The target is a DNA-binding Lrp family transcriptional regulator from Phyllobacterium.

Target sequence: MKPVFLQLQCAPGKTYEVAKTLFEREIVSELYSTSGEFDLLAKIYIPEDQDIGKFININVLDIAGIARSLTTLTFTAF

Starting antibody Fv, with each chain numbered sequentially: VH: QVQLVQSGAEVAKPGTSVKLSCKASGYAFYVLIIQWVKQRPGQGLEWIGTIYPYNGKTGYAQKFQGKATLTADKSSKTVYMHLSSLASEDSAVYYCARNNLVQPHARGYWGQGTSVTVSS VL: DIVMTQSHLSMSTSLGDPVSITCKASQDISDKVAWYQQKPGQSPRRLIYSNKPSPIGVPDRFTGSGAGTDFTFTISSVQAEDLAVYYCQQFLNNRWTFGGGTKLEIK

Structure prediction before any mutation:
């Protein structure tokens, strides 16, 4: 499995609810609140035989309170 | 909430086989590691084997090589254990348990156990 | 496979007293040890994972320590609800081996 980083912009006042729901799904290895344009940064391991966009749509983006998302693929860990 | 639900009790004759199921709930199935454990009445816990449902990879304790076979069905989020050539020593409670590959410290859930009774 | 040995099949203690249960691995397993509690008729509960409490509200009186081959599970002040069998378990490389269990009895 390779890590994918997901940044989430949450509706006003919804960041902790979104974070709690996402953590309770047990699919994120790391989850942080962040400053700037996005509210959350998630590290997600996705099986290599899965479509990344479909996986995120099914397992993350159905959470109430998410306004925007940005997915960053990774290649090499140092 | 219930995270692992195991199939019901089995009564079987010696020399036959049974197939036990363990159904997972939630979003994490593809990152789970499912373990199977045997416990005879009044006895300790014996690890049977491990399955990685995302790729079907298995590993077995040497004692259970050829006795137990683990499989997974991703679409139903269910793992199965097939026990062959049943004998009286196979009478036990069988548990499935989960670990999480990406959150290894997450709560470790155990199923409720399935009783298998082998009688003539 | 890695053998986990619990030297005591049972231990007796009084309410409020400390108790320690030991476990020895047949090879170096780093800190890859877990401790389970099983009450009669119930599934095992994992209390300690790599010497840290499980995220199920494990009371502070339960601790684990050790690395390499020698591991200790401690209850600092035994309560009536702690009457159970306790198992150590190694999980190196996601292959499990359980100790034989130690039954805790209250005098």
């Amino acid at each position: 499995m390779k890590p994918v980083f997901l940044q989430l912009q949450c509706a006003p006042g919804k960041t902790y609810e979104v974070a709690k729901t996402l953590f309770e799904r047990e699919i994120v290895s790391e989850l942080y609140s962040t400053s700037g344009e996005f509210d959350l940064l998630a590290k997600i391991y996705i099986p290599e035989d899965q479509d990344i966009g479909k996986f995120i749509n099914i397992n993350v983006l159905d959470i109430a309170g998410i306004a925007r998302s940005l997915t960053t693929l990774t290649f090499t860990a140092f | 909430q219930v995270q692992l639900v195991q199939s019901g009790a089995e009564v079987a004759k010696p020399g036959t086989s049974v197939k036990l199921s363990c159904k997972a709930s939630g979003y994490a199935f593809y990152v789970l590691i499912i373990q199977w454990v045997k416990q005879r009445p009044g006895q300790g816990l014996e690890w049977i084997g491990t399955i990685y449902p995302y790729n079907g990879k298995t590993g077995y304790a040497q004692k259970f090589q050829g006795k137990a076979t683990l499989t997974a069905d991703k679409s139903s989020k269910t793992v199965y254990m097939h026990l062959s050539s049943l004998a009286s020593e196979d009478s036990a409670v069988y548990y499935c348990a989960r670990n999480n590959l990406v959150q290894p410290h997450a709560r470790g859930y155990w199923g409720q156990g399935t009783s298998v009774t082998v009688s003539s | 496979d890695i053998v986990m040995t619990q030297s005591h099949l049972s231990m007796s203690t009084s309410l409020g007293d400390p108790v320690s249960i030991t476990c020895k691995a047949s090879q170096d397993i780093s800190d890859k040890v877990a401790w389970y509690q099983q009450k009669p008729g119930q599934s095992p509960r994992r209390l300690i994972y790599s010497n840290k409490p499980s995220p199920i509200g494990v009371p502070d009186r339960f601790t684990g320590s050790g690395a390499g081959t020698d591991f200790t599970f401690t209850i600092s002040s035994v309560q009536a609800e702690d009457l159970a069998v306790y198992y150590c378990q190694q999980f190196l490389n996601n292959r499990w081996t359980f100790g034989g269990g130690t039954k805790l009895e209250i005098k």

All structures and outcomes here are computed predictions, and none has been tested by experiment.

Q: Choose one label for the variant with VH Y27G, A28F, R98I and A106V: beneficial, detrimental or neutral?

A: Strongly detrimental, in the prediction. In the starting design, VH Tyr27 in CDR-H1 rests against target Arg25 and Asn59. Target Glu26 touches VH Ala28, grazes VH Ala106 and forms a salt bridge with VH Arg98 in CDR-H3. The variant cannot be placed reliably on the target. Losing both a ring and a complementary charge is a plausible cause.

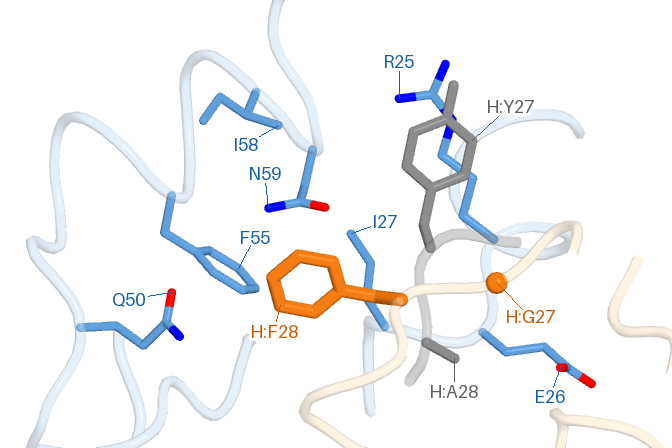
VH Y27G and A28F overlaid on the earlier pose, with old side chains gray, new ones orange, and target residues including Arg25, Glu26 and Asn59 blue. Throughout, dashed lines are the polar contacts of just the one model drawn; the description keeps to bonds found in a majority of the models.

Q: Do VH Y27H, R98K, L101M and H105N together tend to improve or spoil binding?

A: They improve predicted binding, and this variant becomes the running best. VH His27 stays against target Arg25 and adds a hydrogen bond to target Asn59. VH Lys98 keeps the salt bridge, VH Met101 takes over leucine's contact with target Met1, and VH Asn105 reaches target Phe23 where histidine had no stable partner.

Elsewhere, VH Val2 meets target Glu26, VH Tyr54 meets target Met1, and VH Gln103 bonds to the backbone of target Phe23, although VH Val102 leaves target Ile27. This comparison cannot divide the credit among the mutations.

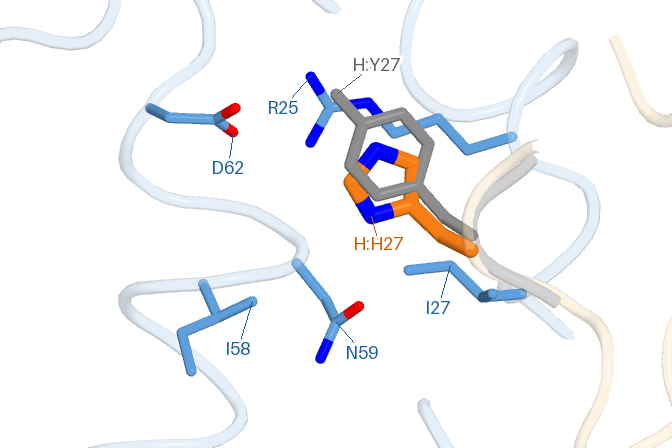
VH Y27H with target Arg25, Asn59 and Asp62.

Q: Could you check whether VH Y30F, V31S, Y54F and Q103E give the target a stronger partner than the running best?

A: No, a far weaker one is predicted, with no dependable binding mode. In CDR-H1, VH Tyr30 loses the hydroxyl that can bond to the backbone of target Tyr45. VH Val31 and Tyr54, both against target Met1, change too. In CDR-H3, VH Gln103 had bonded to the backbone of target Phe23, Ile27 and Val28, and glutamate lacks its donor group. The missing donors may explain the result.

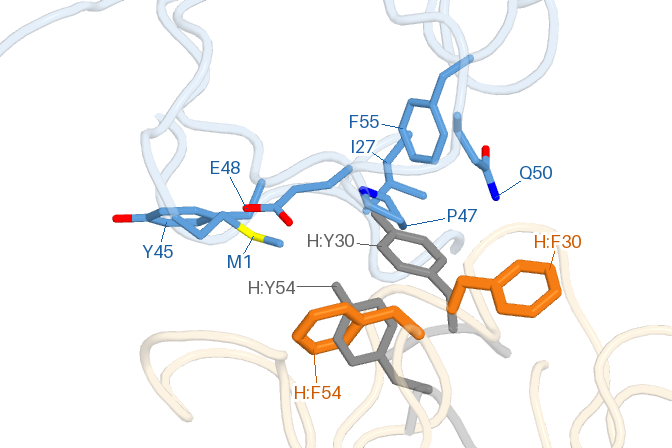
VH Y30F and Y54F with target Met1, Tyr45, Pro47 and Phe55.

Q: Is VH Y30R alone beneficial, detrimental or neutral?

A: Highly detrimental, as modelled. Besides making its backbone hydrogen bond, VH Tyr30 nestles among target Met1, Ile27, Pro47 and Phe55. With arginine, no convincing complex emerges. A flexible, charged side chain is probably a poor substitute for a ring on this nonpolar patch.

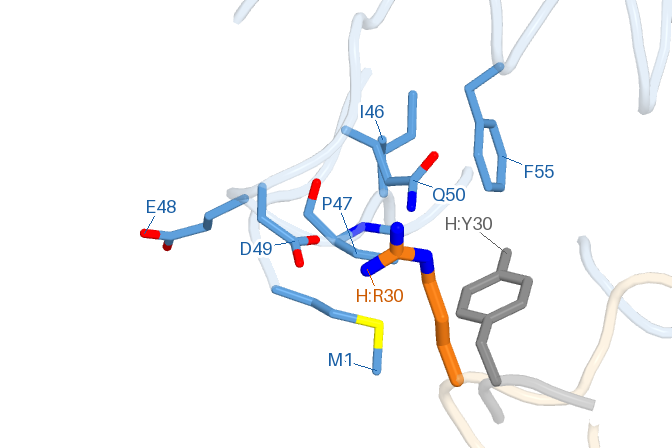
VH Y30R overlaid on the earlier pose, with target Met1, Pro47, Asp49 and Phe55.

Q: Would you expect VH Y54H with K98L to improve or spoil binding?

A: The pair is predicted to spoil it badly. VH Tyr54 in CDR-H2 lay against target Met1 and Pro47, whereas histidine only brushes target Pro47 and Asp49. Uncharged VH Leu98 gives up the salt bridge to target Glu26. VH Val2 also loses that glutamate, and VH Tyr30 trades target Met1 and Ile27 for Gln50. Either mutation could be responsible.

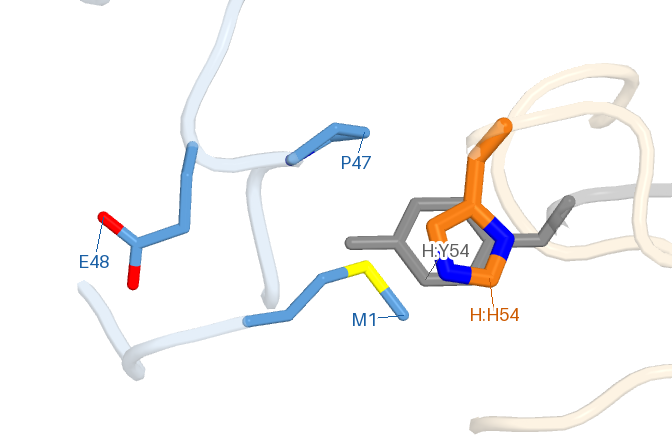
VH Y54H with target Met1, Pro47 and Glu48.

Q: Does the target get a stronger partner from VH H27G, Y54I, Q103R and R107K?

A: No, a much weaker one is expected, and its position on the target is uncertain. Glycine removes the side chain that engaged target Arg25 and Asn59, isoleucine replaces the ring against target Met1 and Pro47, and arginine replaces the backbone-binding amide of VH Gln103. VH Arg107 only skimmed target Glu26, so its conservative mutation seems the least likely cause.

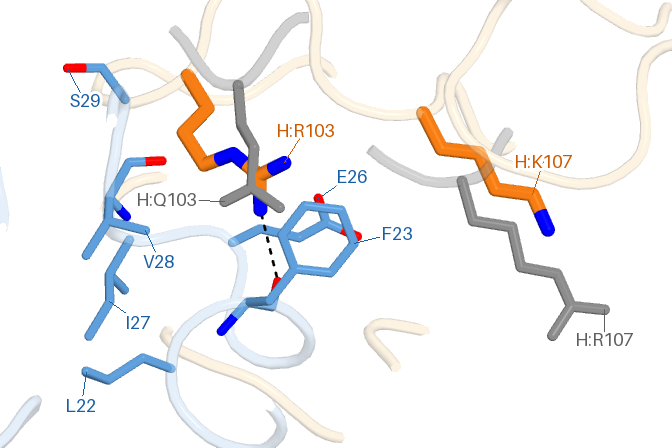
VH Q103R and R107K with target Phe23, Glu26 and Val28.

Q: Which label fits VH A28S with R107Q: beneficial, detrimental or neutral?

A: Detrimental, by prediction. VH Ser28 touches target Glu26 as alanine did, VH Gln107 gains a backbone hydrogen bond with that residue, and VL Pro55 reaches target Phe23. However, VH Tyr30 loses target Met1 and Ile27, along with its bond to target Tyr45. The new contacts apparently do not make up for that disturbance.

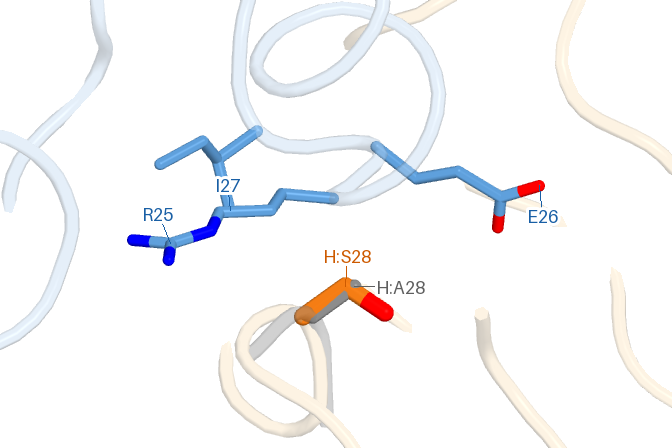
VH A28S with target Arg25, Glu26 and Ile27.

Q: Could you tell me whether the reversion VH H27Y improves or spoils binding?

A: It spoils modelled binding. Tyrosine touches target Arg25 and Asn59 and hydrogen-bonds to the arginine, but histidine's hydrogen bond to the asparagine is gone. This isolates histidine as the better residue in the running best, perhaps because its smaller ring holds a polar atom well placed for target Asn59.

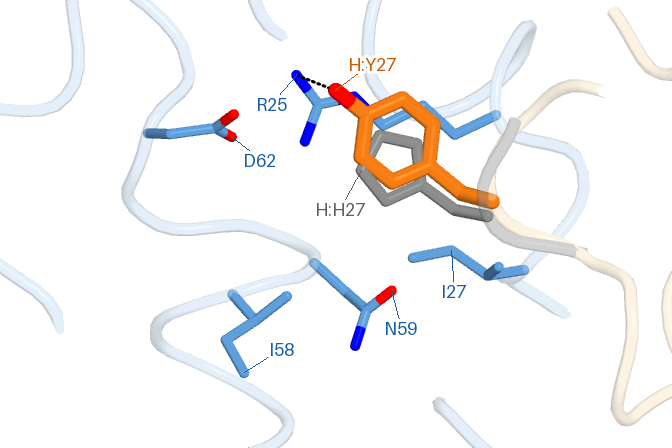
VH H27Y with target Arg25, Asn59 and Asp62.

Q: Does VH V102Q make a stronger partner than the running best?

A: No, the computed partner is far weaker. VH Val102 in CDR-H3 sits against target Tyr45, and with glutamine the antibody finds no reliable placement. That aromatic neighbor probably suits a compact, nonpolar side chain better than a longer, polar one.

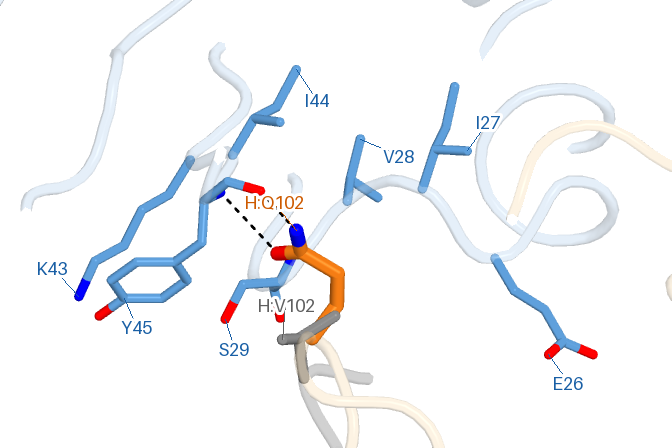
VH V102Q with target Ile27, Ser29 and Tyr45.

Q: Beneficial, detrimental or neutral: which describes VH M101P?

A: Severely detrimental in the prediction. VH Met101 lay against target Met1, which proline hardly reaches. VH Tyr30 also loses target Met1, Ile27 and its bond to target Tyr45, while new contacts form with target Ser29, Asp49 and Gln50. Proline restricts the backbone, so it may reshape CDR-H3 and shift the neighboring loops.

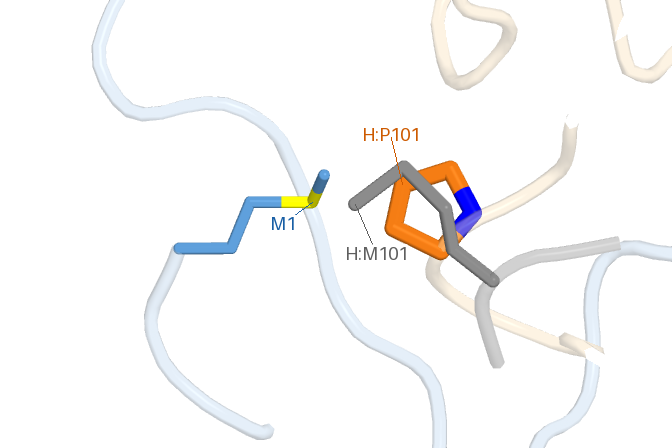
VH M101P with target Met1.

Q: Do VH Y30G and A106H tend to improve binding or spoil it?

A: They are expected to spoil it greatly, leaving no trustworthy complex. Glycine removes the ring and hydroxyl of VH Tyr30 from the patch around target Ile27 and Phe55. Histidine adds bulk where VH Ala106 fitted against target Glu26. A cavity, crowding or both could be the cause.

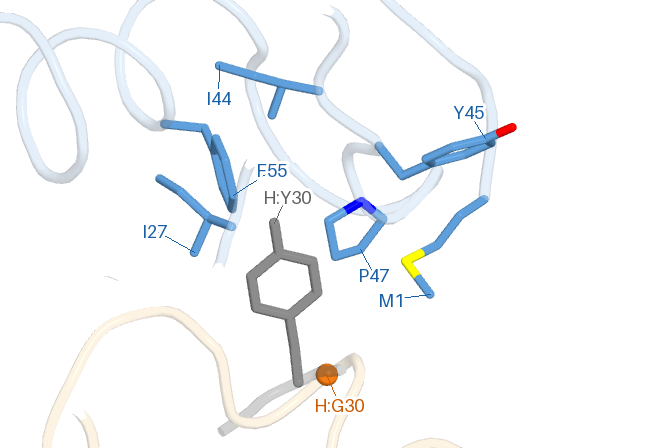
VH Y30G overlaid on the earlier pose, with target Met1, Ile27, Tyr45, Pro47 and Phe55.

Q: Could you check whether VH Q103W gives the target a stronger partner?

A: No, a far weaker one, as modelled. Tryptophan still touches target Phe23 and Glu26, but makes none of glutamine's hydrogen bonds to the target backbone. VH His27 also loses its bond to target Asn59, and VH Val2 and Asn105 lose their contacts. A large ring seems unable to replace a well-placed amide.

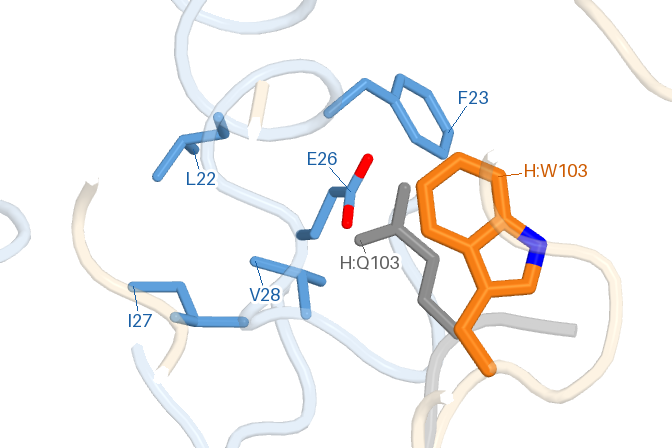
VH Q103W with target Phe23, Glu26, Ile27 and Val28.

Q: Would you label VH Y30N beneficial, detrimental or neutral?

A: Strongly detrimental, with no settled binding mode predicted. Asparagine can form hydrogen bonds, but it is probably too short and polar to cover target Ile27, Pro47 and Phe55 and reach the backbone of target Tyr45, as tyrosine does.

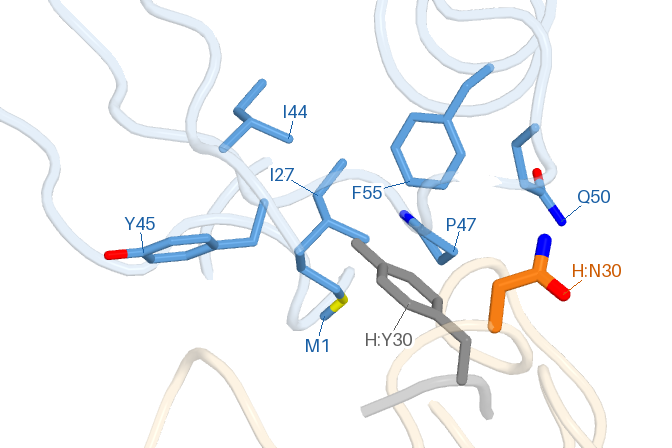
VH Y30N with target Ile27, Tyr45, Pro47 and Phe55.

Q: Is binding improved or spoiled by VH H27Y, K98R, Q103R and R107K?

A: Predicted binding is badly spoiled. VH Arg98 keeps the salt bridge to target Glu26, and VH Lys107 remains marginal. VH Tyr27 hydrogen-bonds to target Asp62 in place of Asn59. VH Arg103 keeps the backbone bond to target Phe23 but loses those to Ile27 and Val28, while VH Val2, Asn105 and Ala106 lose contacts. VH H27Y alone cost less, which suggests further harm from the other mutations, plausibly Q103R.

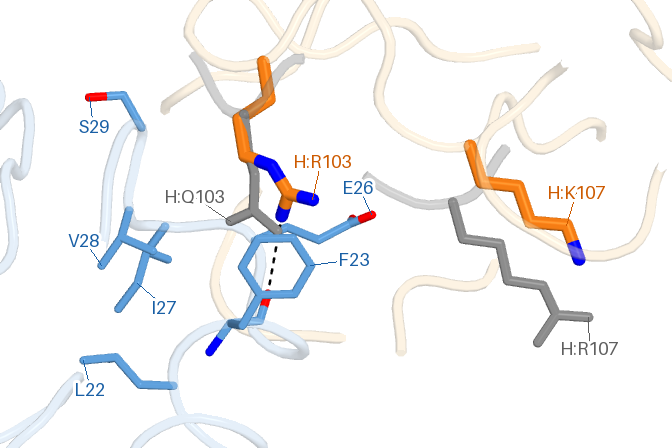
VH Q103R and R107K with target Phe23, Glu26, Val28 and Ser29.

Q: Do VH M101E and N105R yield a stronger partner than the running best?

A: No, a weaker one is predicted. VH Met101 and Asn105 touched target Met1 and Phe23 respectively, and neither replacement holds a stable contact. VH Tyr54 leaves target Met1 and hydrogen-bonds to target Asp49 and Gln50. Charged side chains likely suit the nonpolar methionine and phenylalanine poorly, though the two effects cannot be separated.

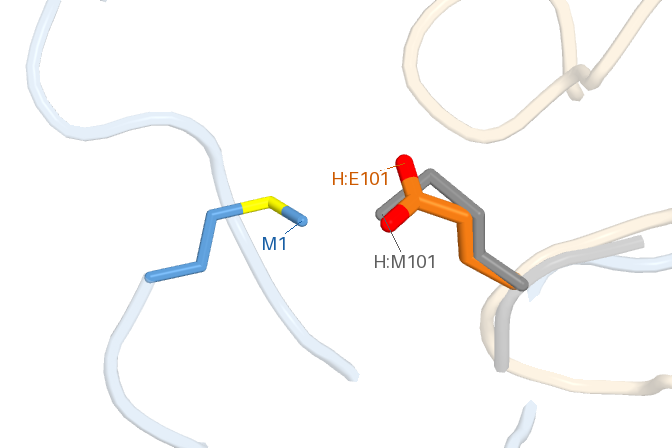
VH M101E with target Met1.

Q: Choose one label for VH P53T with G108E: beneficial, detrimental or neutral?

A: Beneficial, as computed, and both mutations join the running best. Neither VH position 53 in CDR-H2 nor 108 in CDR-H3 steadily touches the target, before or after. The contacts do not explain the gain, although an effect on loop shape is possible.

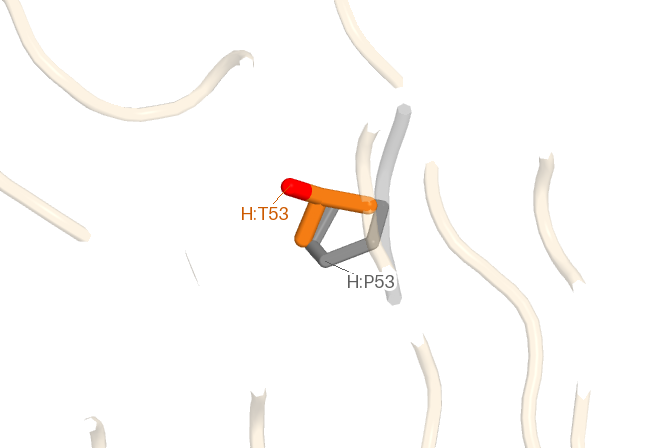
VH P53T, with no target residue near enough to be drawn.

Q: Would VH V102L with Q103E improve or spoil binding?

A: The pair sharply spoils predicted binding, and no reliable complex results. Leucine enlarges the side chain against target Tyr45, while glutamate puts a negative charge where VH Gln103 bonded to the target backbone. Loss of the amide fits the other variants at position 103, but leucine may contribute.

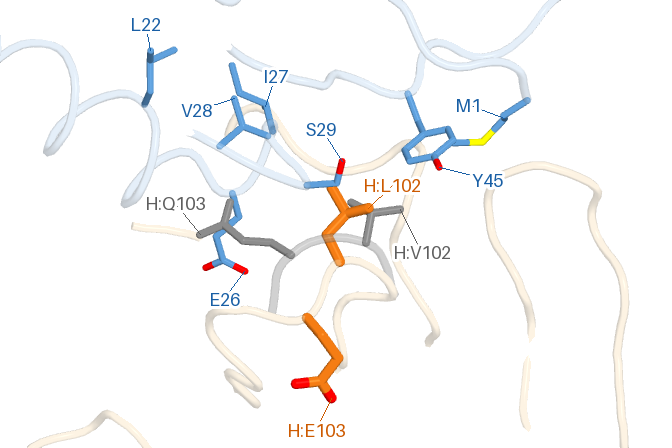
VH Q103E and V102L with target Glu26, Ile27, Val28 and Tyr45.

Q: Does VH P104T give the target a stronger partner than the running best?

A: Yes, a stronger one is predicted, and the mutation is kept. VH Pro104 in CDR-H3 touched target Ser29, whereas threonine has no lasting contact, so the contacts do not account for the improvement. Removing proline may let the loop settle more comfortably around VH Gln103.

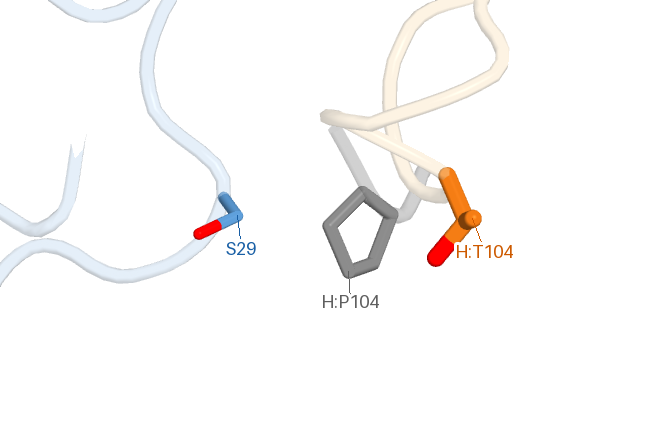
VH P104T with target Ser29.

The best design overall carries VH Y27H, P53T, R98K, L101M, P104T, H105N and G108E, with VL unchanged. It is predicted to be far better than the start, and its interface is modelled with confidence.

Final sequence: VH: QVQLVQSGAEVAKPGTSVKLSCKASGHAFYVLIIQWVKQRPGQGLEWIGTIYTYNGKTGYAQKFQGKATLTADKSSKTVYMHLSSLASEDSAVYYCAKNNMVQTNAREYWGQGTSVTVSS VL: DIVMTQSHLSMSTSLGDPVSITCKASQDISDKVAWYQQKPGQSPRRLIYSNKPSPIGVPDRFTGSGAGTDFTFTISSVQAEDLAVYYCQQFLNNRWTFGGGTKLEIK

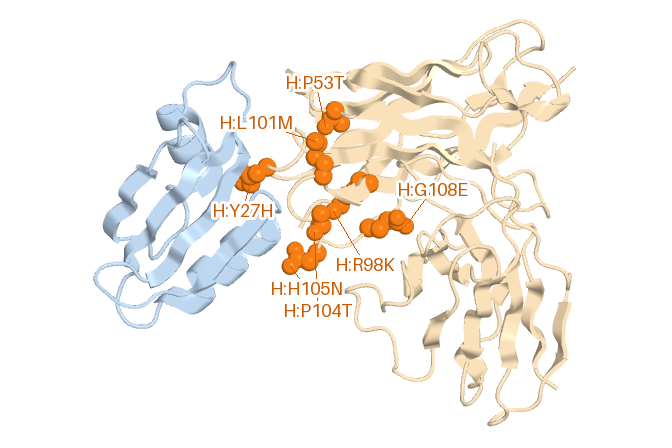
The whole final complex, with the target pale blue, the binder pale orange and side chains that differ from the start as orange spheres.

The predictions favor a binder that engages the target's Phe23 to Val28 stretch and its nonpolar patch at Met1, Ile27, Pro47 and Phe55, mainly through CDR-H1 and CDR-H3. Single mutations support tyrosine at VH 30, to cover that patch and bond to the backbone of target Tyr45, and glutamine at VH 103, to bond to the backbone of the stretch. They also support compact, nonpolar valine at VH 102 against target Tyr45, and histidine over tyrosine at VH 27 beside target Asn59.

With less certainty, the predictions favor a positive charge at VH 98 for target Glu26, small residues at VH 28 and 106 beside it, a flexible nonpolar side chain at VH 101 and tyrosine at VH 54 for target Met1, and asparagine at VH 105 for target Phe23. Threonine at VH 104 and the pairing of VH Thr53 with Glu108 help without steady target contacts.

The changes to avoid, on these predictions, are replacing VH Tyr30 or Gln103, putting proline at VH 101 or glutamine at VH 102, and probably removing the salt bridge or setting charges against the target's nonpolar side chains.